Interviewer: The target is a TipAS antibiotic-recognition domain-containing protein from Nonomuraea.

Target sequence: MSANLNLTPEDRAELFGDFDPDAHAAEAEQRWGGSPAWTESTNRASSYTKEDWRRFMAEAADISARMADAMRSGAPADGDLAMDLVEEHRAHITRWCYTCTYEIHRGLGDMYVSDPRFTTTIDATSPGLATYFQAAIAANATRHNA

Starting minibinder: SYEMAYYIVYAGVRLLVKKLDLDDDSKSRLAELLVQLRRAIDNGDEERARKVFMKALQYINYLVEKAKQQ

The predicted pose of the binder on its target:
């Protein structure tokens, strides 16, 4: 059952539309038999160490802490301080993960407030932080004509 | 946090499927990586979550680079 694969029906519709990844995943698994050529090549190129992982997470936590400080100081989400911090957040994702365009960044900000699991995690740093973060992300994208 | 990692991958997949004309094998691989990552997170398997996260990022970047060659 596709819901048991931890993708909700809403996520599947949003990501894949009429493409059914569960049906095609089963077909791909049959063709590739457990050790697909791309998997082996990808594994060899994936040398991200435990230390890299820790640094990525620590830098992300530092940006979140500085965002919480800005919010607690009364800085508006659409002010330069908050917007510059979320530009740092966007750049951090770009450096570590993939080119985080303003469109992608808006999508991430929207998820901060729409998925209770993500909202709860962010708000553990400071109540209301997810909403503040999302507002700053949207404002920063707008100031960059995106 | 691990939820942040999941949603970074999710956001990347969403853009790729929306912006690129991916073949069915590529879409299936992206879906599989999201499922594996969610399972690792839900099971508290930090080592697997890290490894699957990195595989997902590498595959996203591979598809982006492949698309630039067209």
């Amino acid at each position: 059952m596709s819901a048991n694969l931890n993708l909700t029906p809403e996520d599947r519709a949003e990501l894949f539309g009429d493409f059914d990844p569960d049906a095609h995943a089963a077909e791909a698994e049959q063709r590739w038999g457990g050790s697909p050529a791309w998997t082996e090549s990808t594994n060899r190129a994936s040398s991200y160490t435990k230390e890299d992982w820790r640094r990525f997470m620590a830098e992300a936590a530092d940006i979140s802490a500085r965002m919480a400080d800005a919010m607690r100081s009364g800085a508006p989400a659409d002010g330069d301080l908050a917007m510059d911090l979320v530009e740092e957040h966007r750049a951090h994702i770009t450096r570590w993960c993939y080119t985080c365009t303003y469109e992608i960044h808006r999508g991430l900000g929207d998820m901060y407030v729409s998925d209770p699991r993500f909202t709860t995690t962010i708000d553990a740093t400071s109540p209301g932080l997810a909403t503040y973060f999302q507002a700053a992300i949207a404002a920063n994208a707008t100031r960059h004509n995106a | 946090s691990y939820e942040m990692a999941y949603y970074i991958v999710y956001a990347g997949v969403r853009l790729l499927v929306k912006k690129l004309d991916l073949d069915d094998d590529s879409k299936s691989r992206l879906a599989e990586l999201l499922v594996q990552l969610r399972r690792a997170i839900d099971n508290g398997d930090e080592e697997r979550a890290r490894k699957v996260f990195m595989k997902a990022l590498q595959y996203i970047n591979y598809l982006v680079e492949k698309a630039k060659q067209q």

Designer: All structures and binding changes here are computed predictions, not measurements.

Interviewer: True or false: with binder substitutions E32D and R50Q, binding weakens.

Designer: True, as predicted. Asp32 escapes the like charge of target Glu29 and hydrogen-bonds to target Trp38. But Gln50 keeps only target Trp53, losing arginine's contacts with Lys50 and the Tyr48 backbone, and the binder shifts. The starting design remains the parent sequence.

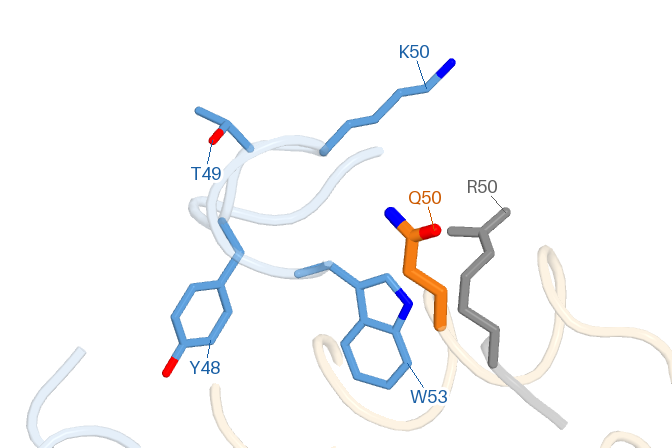
R50Q beside target Tyr48, Lys50 and Trp53, with the old side chain gray, the new orange and the target blue. The close-ups each come from a single predicted structure, whose polar contacts are dashed; the text follows the consensus of the predictions, so the two can differ.

Interviewer: Do K27Y, R29T and Q58L make a stronger partner?

Designer: No, a far weaker one is predicted. Originally, Lys27 touches target Phe16 and Phe19, Arg29 target Trp32 and Trp38, and Gln58 target Thr42 and Ala45. The variant cannot be placed reliably, so its contacts are unknown.

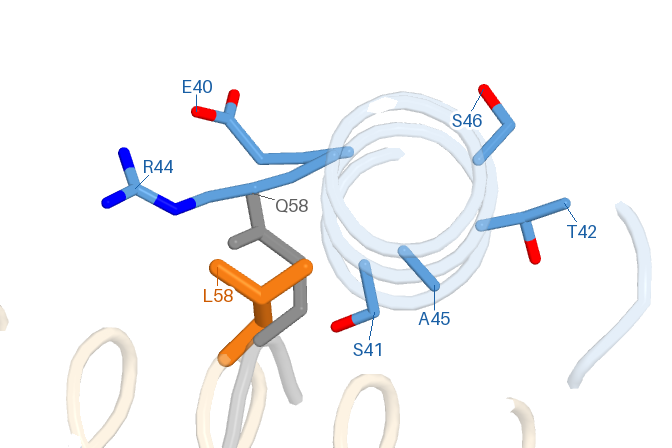
Q58L near target Thr42 and Ala45.

Interviewer: Rate V17M, L34G and R39Y: helps, hurts, or neutral?

Designer: Hurts greatly, in the model. All three original residues only graze the target. Tyr39 gains target Phe16, but the binder moves and its Tyr10 leaves target Asp11 and Leu15. Glycine may also destabilize the binder's second helix.

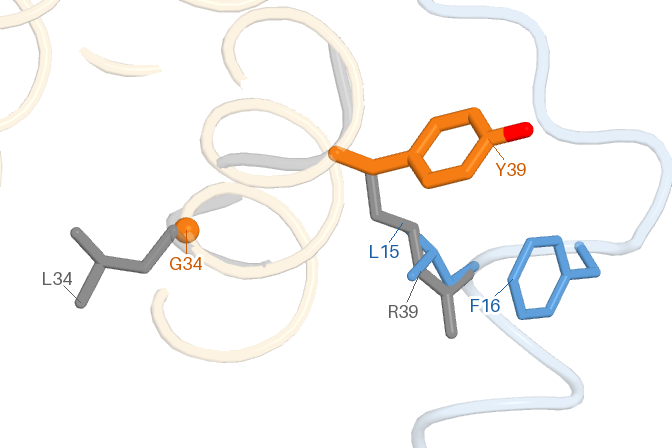
R39Y and L34G near target Leu15 and Phe16, with the old binder overlaid on the new pose.

Interviewer: Choose a label for Y10A with K19L: beneficial, detrimental, or neutral.

Designer: Detrimental to predicted binding. Ala10 keeps target Leu15 but loses tyrosine's hydrogen bond to Asp11 and contact with Met111. Leu19 still touches target Glu103 but, being uncharged, cannot keep the salt bridge.

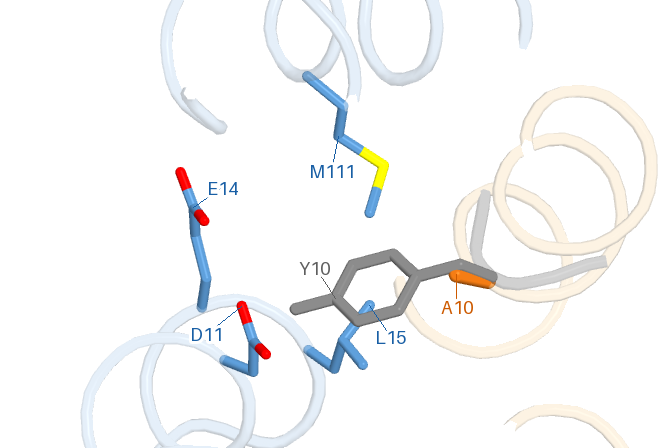
Y10A beside target Asp11, Leu15 and Met111.

Interviewer: True or false: Y10V, G12M and Y59M weaken binding.

Designer: True, and the predicted loss is large. Val10 retains only target Leu15, and Met59 scarcely reaches target Trp38. Met12 settles against target Ile93, Cys97 and Tyr98, while binder Ile8 loses the latter two, suggesting that the added bulk displaces the first helix.

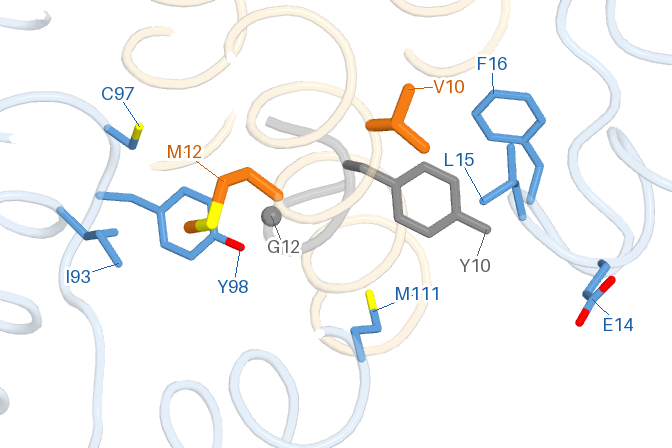
Y10V and G12M among target Leu15, Ile93, Cys97, Tyr98 and Met111.

Interviewer: Could V13M with F53Y give the target a stronger partner?

Designer: No, the prediction is much weaker, with no dependable placement. Val13 originally brushes target Leu15, while Phe53 nestles among target Trp53, Phe56 and Cys97. A hydroxyl may suit that nonpolar patch poorly, but neither substitution is isolated.

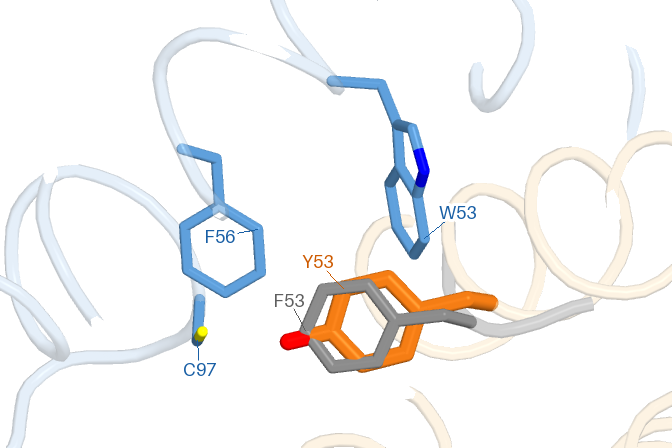
F53Y beside target Trp53, Phe56 and Cys97.

Interviewer: Does G12P with D25E help, hurt, or change nothing?

Designer: It helps predicted binding, and this becomes the parent sequence. Gly12 offers a backbone hydrogen bond to target Tyr98; proline instead rests against Tyr98 and Ile104. Glu25 gives up aspartate's salt bridge to target Arg31. Proline's compact ring plausibly fills a nonpolar gap, though the gain belongs to the pair.

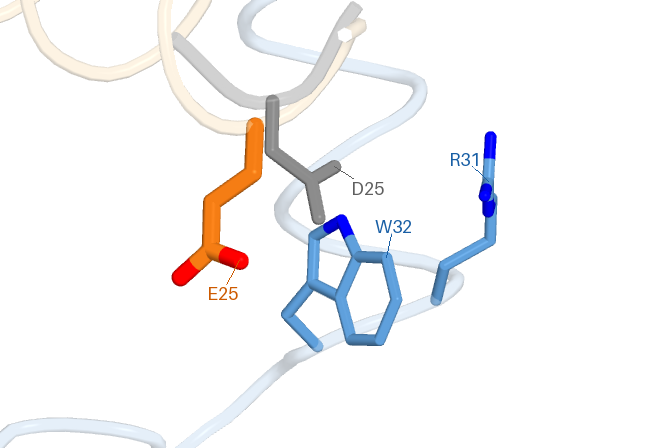
D25E near target Arg31 and Trp32.

Interviewer: Is Y7E with F53M beneficial, detrimental, or neutral?

Designer: Strongly detrimental, as modelled. Glu7 hydrogen-bonds to target Tyr112 and keeps Phe118, but loses tyrosine's contacts with Met111 and Asp115. Met53 keeps target Trp53 and Phe56 but loses Cys97. Both sites may prefer a broad aromatic ring.

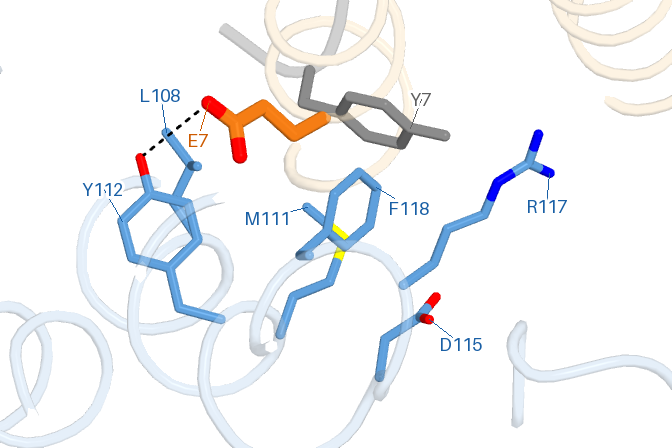
Y7E among target Met111, Tyr112, Asp115 and Phe118.

Interviewer: True or false: with E3I and D24K, the binder falls behind the parent sequence.

Designer: False; predicted binding is about equal, so neither is kept. Ile3 retains target Thr121 without glutamate's salt bridge to Arg117, suggesting that bridge is dispensable. Binder position 24 makes little contact either way.

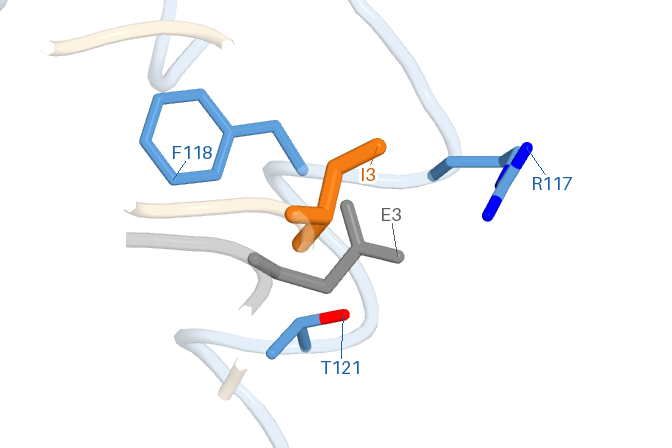
E3I beside target Arg117 and Thr121.

Interviewer: Do K27R, F53L and L57F make a stronger partner?

Designer: No, a roughly equivalent one is predicted, and the parent sequence stays. As the binder shifts, Arg27 trades target Phe19 for a salt bridge to Glu14. Leu53 loses target Phe56 and Cys97, while Phe57 adds target Tyr48. Gains and losses may cancel.

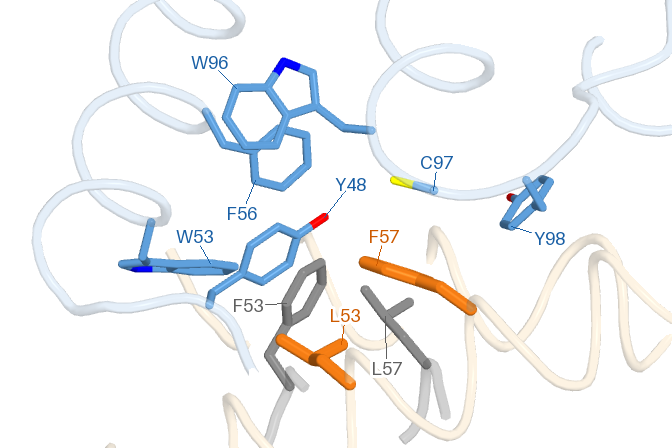
L57F and F53L among target Tyr48, Trp53, Phe56, Cys97 and Tyr98.

Interviewer: Rate the round with E3D, E46A and Q58R.

Designer: It hurts predicted binding badly. Asp3 loses the salt bridge to target Arg117, and Ala46 the one to target Arg54. Arg58 leaves target Thr42 for Ser41 and Arg44, where positive charges probably repel.

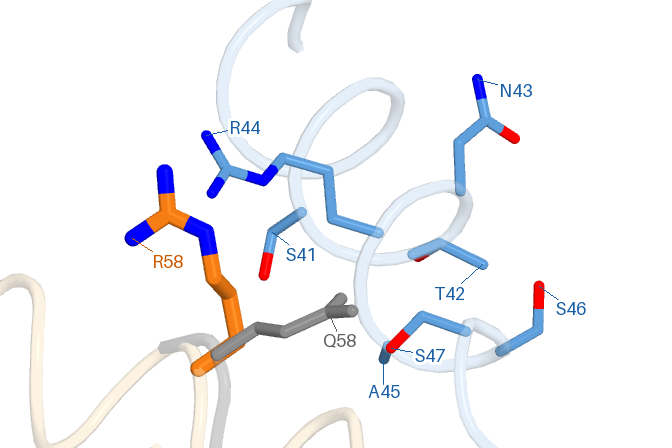
Q58R beside target Ser41, Thr42 and Arg44.

Interviewer: Which label fits A11V, R50H and L57M?

Designer: Severely detrimental, by prediction. Val11 adds target Gly107, His50 keeps the bond to the target's Tyr48 backbone but loses Lys50, and Met57 preserves leucine's partners. Binder Glu3 leaves target Arg117 and Thr121, yet the contacts hardly explain so large a drop.

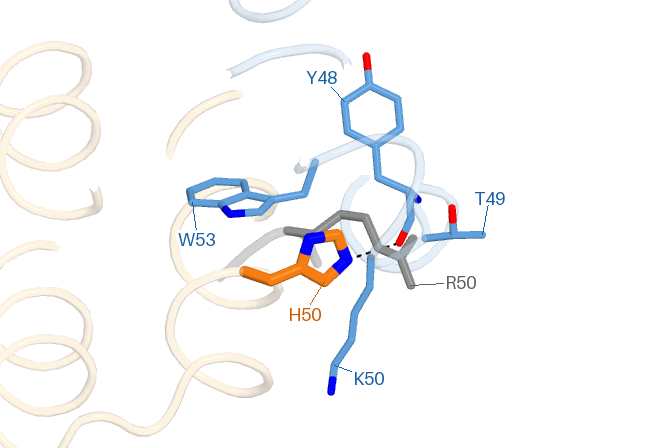
R50H beside target Tyr48, Thr49, Lys50 and Trp53.

Interviewer: True or false: K27Q with L57F weakens binding.

Designer: True, computed binding falls sharply. Gln27 still touches target Phe19, and Phe57 adds target Trp53 to Cys97 and Tyr98. Contacts with target Arg117 are lost elsewhere, but the cause is unclear, since L57F also appears in a neutral round.

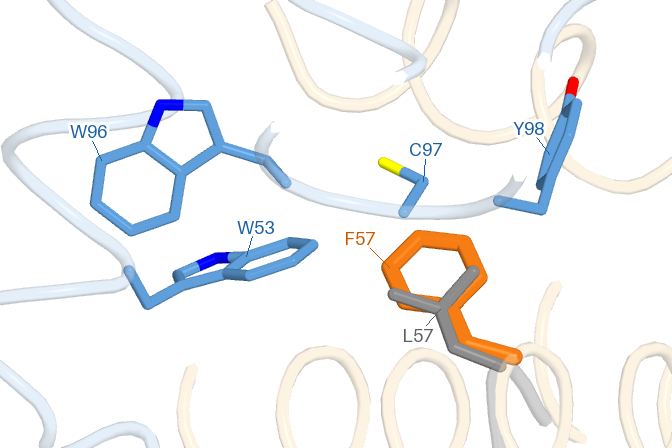
L57F among target Trp53, Cys97 and Tyr98.

Interviewer: Do R50M, M54F and L57T give the target a stronger partner?

Designer: Yes, a stronger one is predicted, and all three join the parent sequence. On the third helix, Met54 touches just target Tyr48, whereas Phe54 also reaches Ala45, Trp53 and Trp96. Met50 keeps arginine's packing without its hydrogen bond, and Thr57 retains target Cys97 and Tyr98. A ring probably suits this aromatic cluster, although its contribution is not isolated.

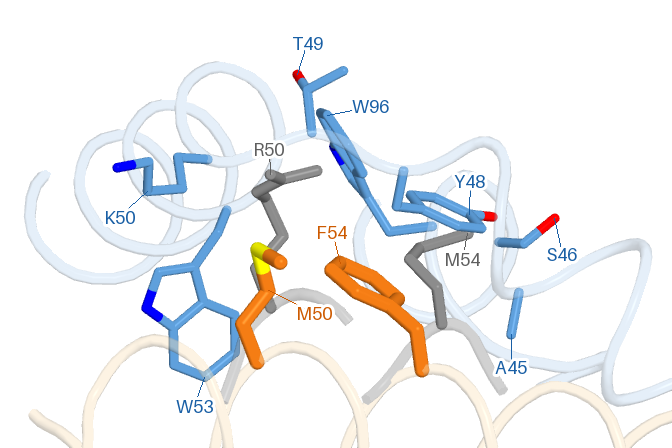
R50M and M54F among target Ala45, Tyr48, Lys50, Trp53 and Trp96.

Interviewer: P12E, R39K and D42E: helps, hurts, or neutral?

Designer: Hurts heavily, in the prediction. Glu12 touches target Tyr98 and Ile104 as proline does, but a charge there is probably costly. Binder positions 39 and 42 go from marginal contact to nothing lasting.

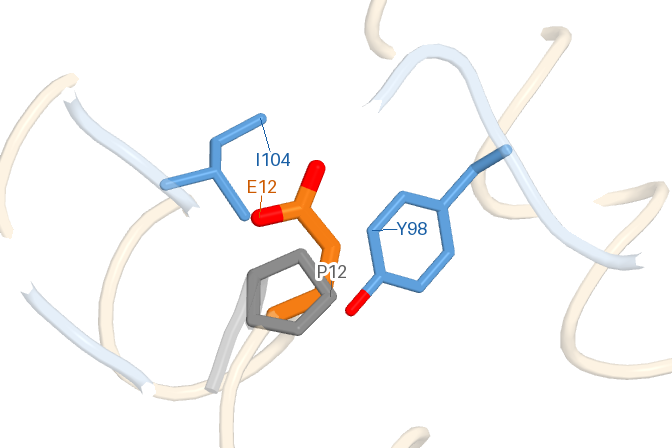
P12E beside target Tyr98 and Ile104.

Interviewer: Choose a label for I8F with N61L.

Designer: Detrimental, as computed. Phe8 gains target Phe56 and Leu108 but no longer nestles against Tyr98, though its backbone bond survives. Leu61 lacks asparagine's amide and loses the hydrogen bond to the target's Thr99 backbone. Either loss could matter.

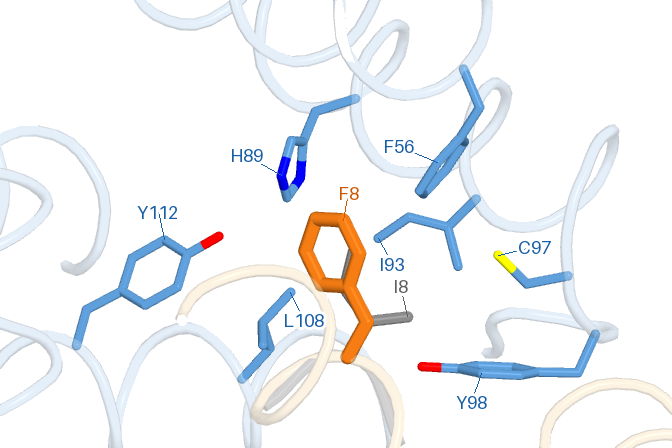
I8F among target Phe56, Ile93, Tyr98 and Leu108.

Interviewer: True or false: L15Y with V64Q reduces binding.

Designer: False; it is expected to bind about as well, and is not adopted. Tyr15 keeps leucine's partners, target Glu103 and Ile104. Gln64 reaches farther than valine to hydrogen-bond with the target's Thr99 backbone, perhaps offsetting salt bridges lost by binder Arg14 and Lys19.

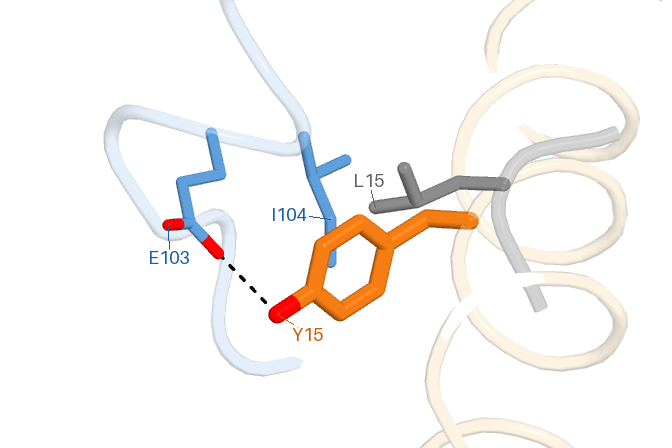
L15Y beside target Glu103 and Ile104.

Interviewer: Do Y6W, P12L and L33I make a stronger partner?

Designer: No, a far weaker one in the model. Binder positions 6 and 33 keep similar contacts, but Leu12 loses target Ile104, and binder Met4 leaves target Phe118. Leucine may seat the first helix less well than proline.

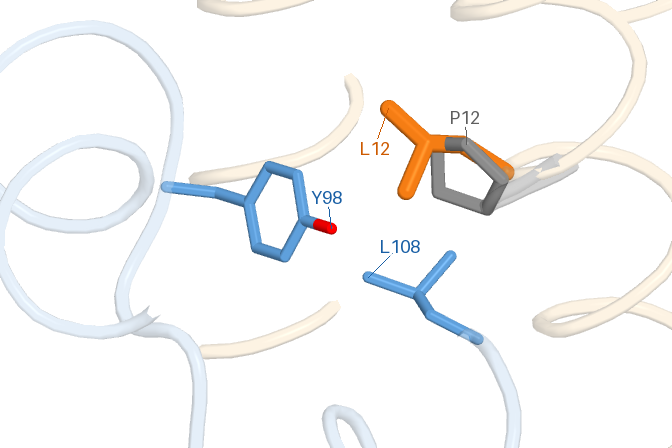
P12L near target Tyr98 and Leu108, with the old binder overlaid on the new pose.

Interviewer: How do you rate K18R with E25D?

Designer: Neutral for predicted binding, so the parent sequence stands. Arg18 swaps a salt bridge with target Glu14 for bridges to Glu10 and Asp11, possibly an even trade. The shorter Asp25 loses target Trp32 and Ser35.

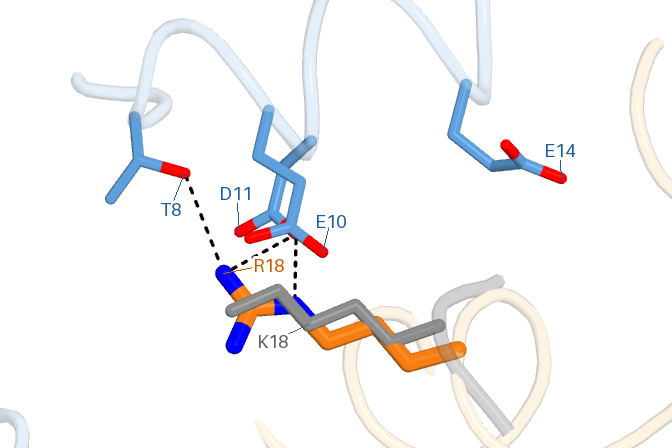
K18R among target Thr8, Glu10, Asp11 and Glu14.

Interviewer: Which design is best overall?

Designer: The one carrying G12P, D25E, R50M, M54F and L57T. It is predicted to bind far better than the start, with a confidently modelled interface.

Its sequence: SYEMAYYIVYAPVRLLVKKLDLDDESKSRLAELLVQLRRAIDNGDEERAMKVFFKATQYINYLVEKAKQQ

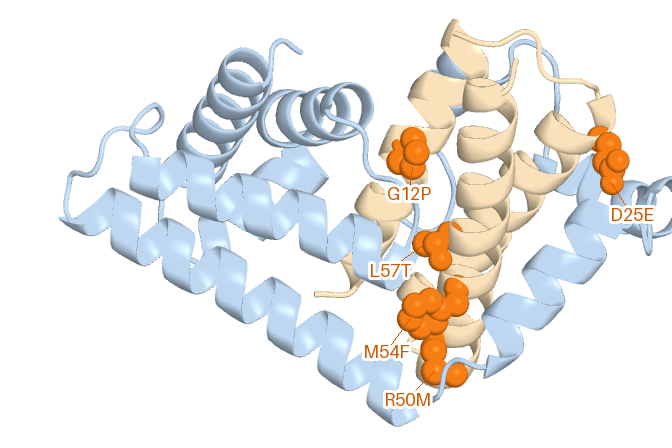
The final complex, with the target pale blue, the binder pale orange and side chains differing from the start as orange spheres.

Interviewer: What does this target want from a binder?

Designer: The predictions favor fitted nonpolar packing edged with polar bonds, though every round combines substitutions, so individual preferences are inferences. On the first helix, that means Tyr7 and Tyr10 hydrogen-bonding to target Asp115 and Asp11, with Ile8 and a compact Pro12 against target Tyr98. On the third, it means aromatic Phe53 and Phe54 around target Trp53, a long Met50 alongside, and polar Asn61 at the target's Thr99 backbone.

Basic side chains at binder positions 14, 18 and 19 complement target Glu14 and Glu103, although individual salt bridges seem exchangeable. The predictions argue against bulk or charge at binder position 12, removing the tyrosines at 7 and 10, glycine at 34, and a positive charge facing target Arg44.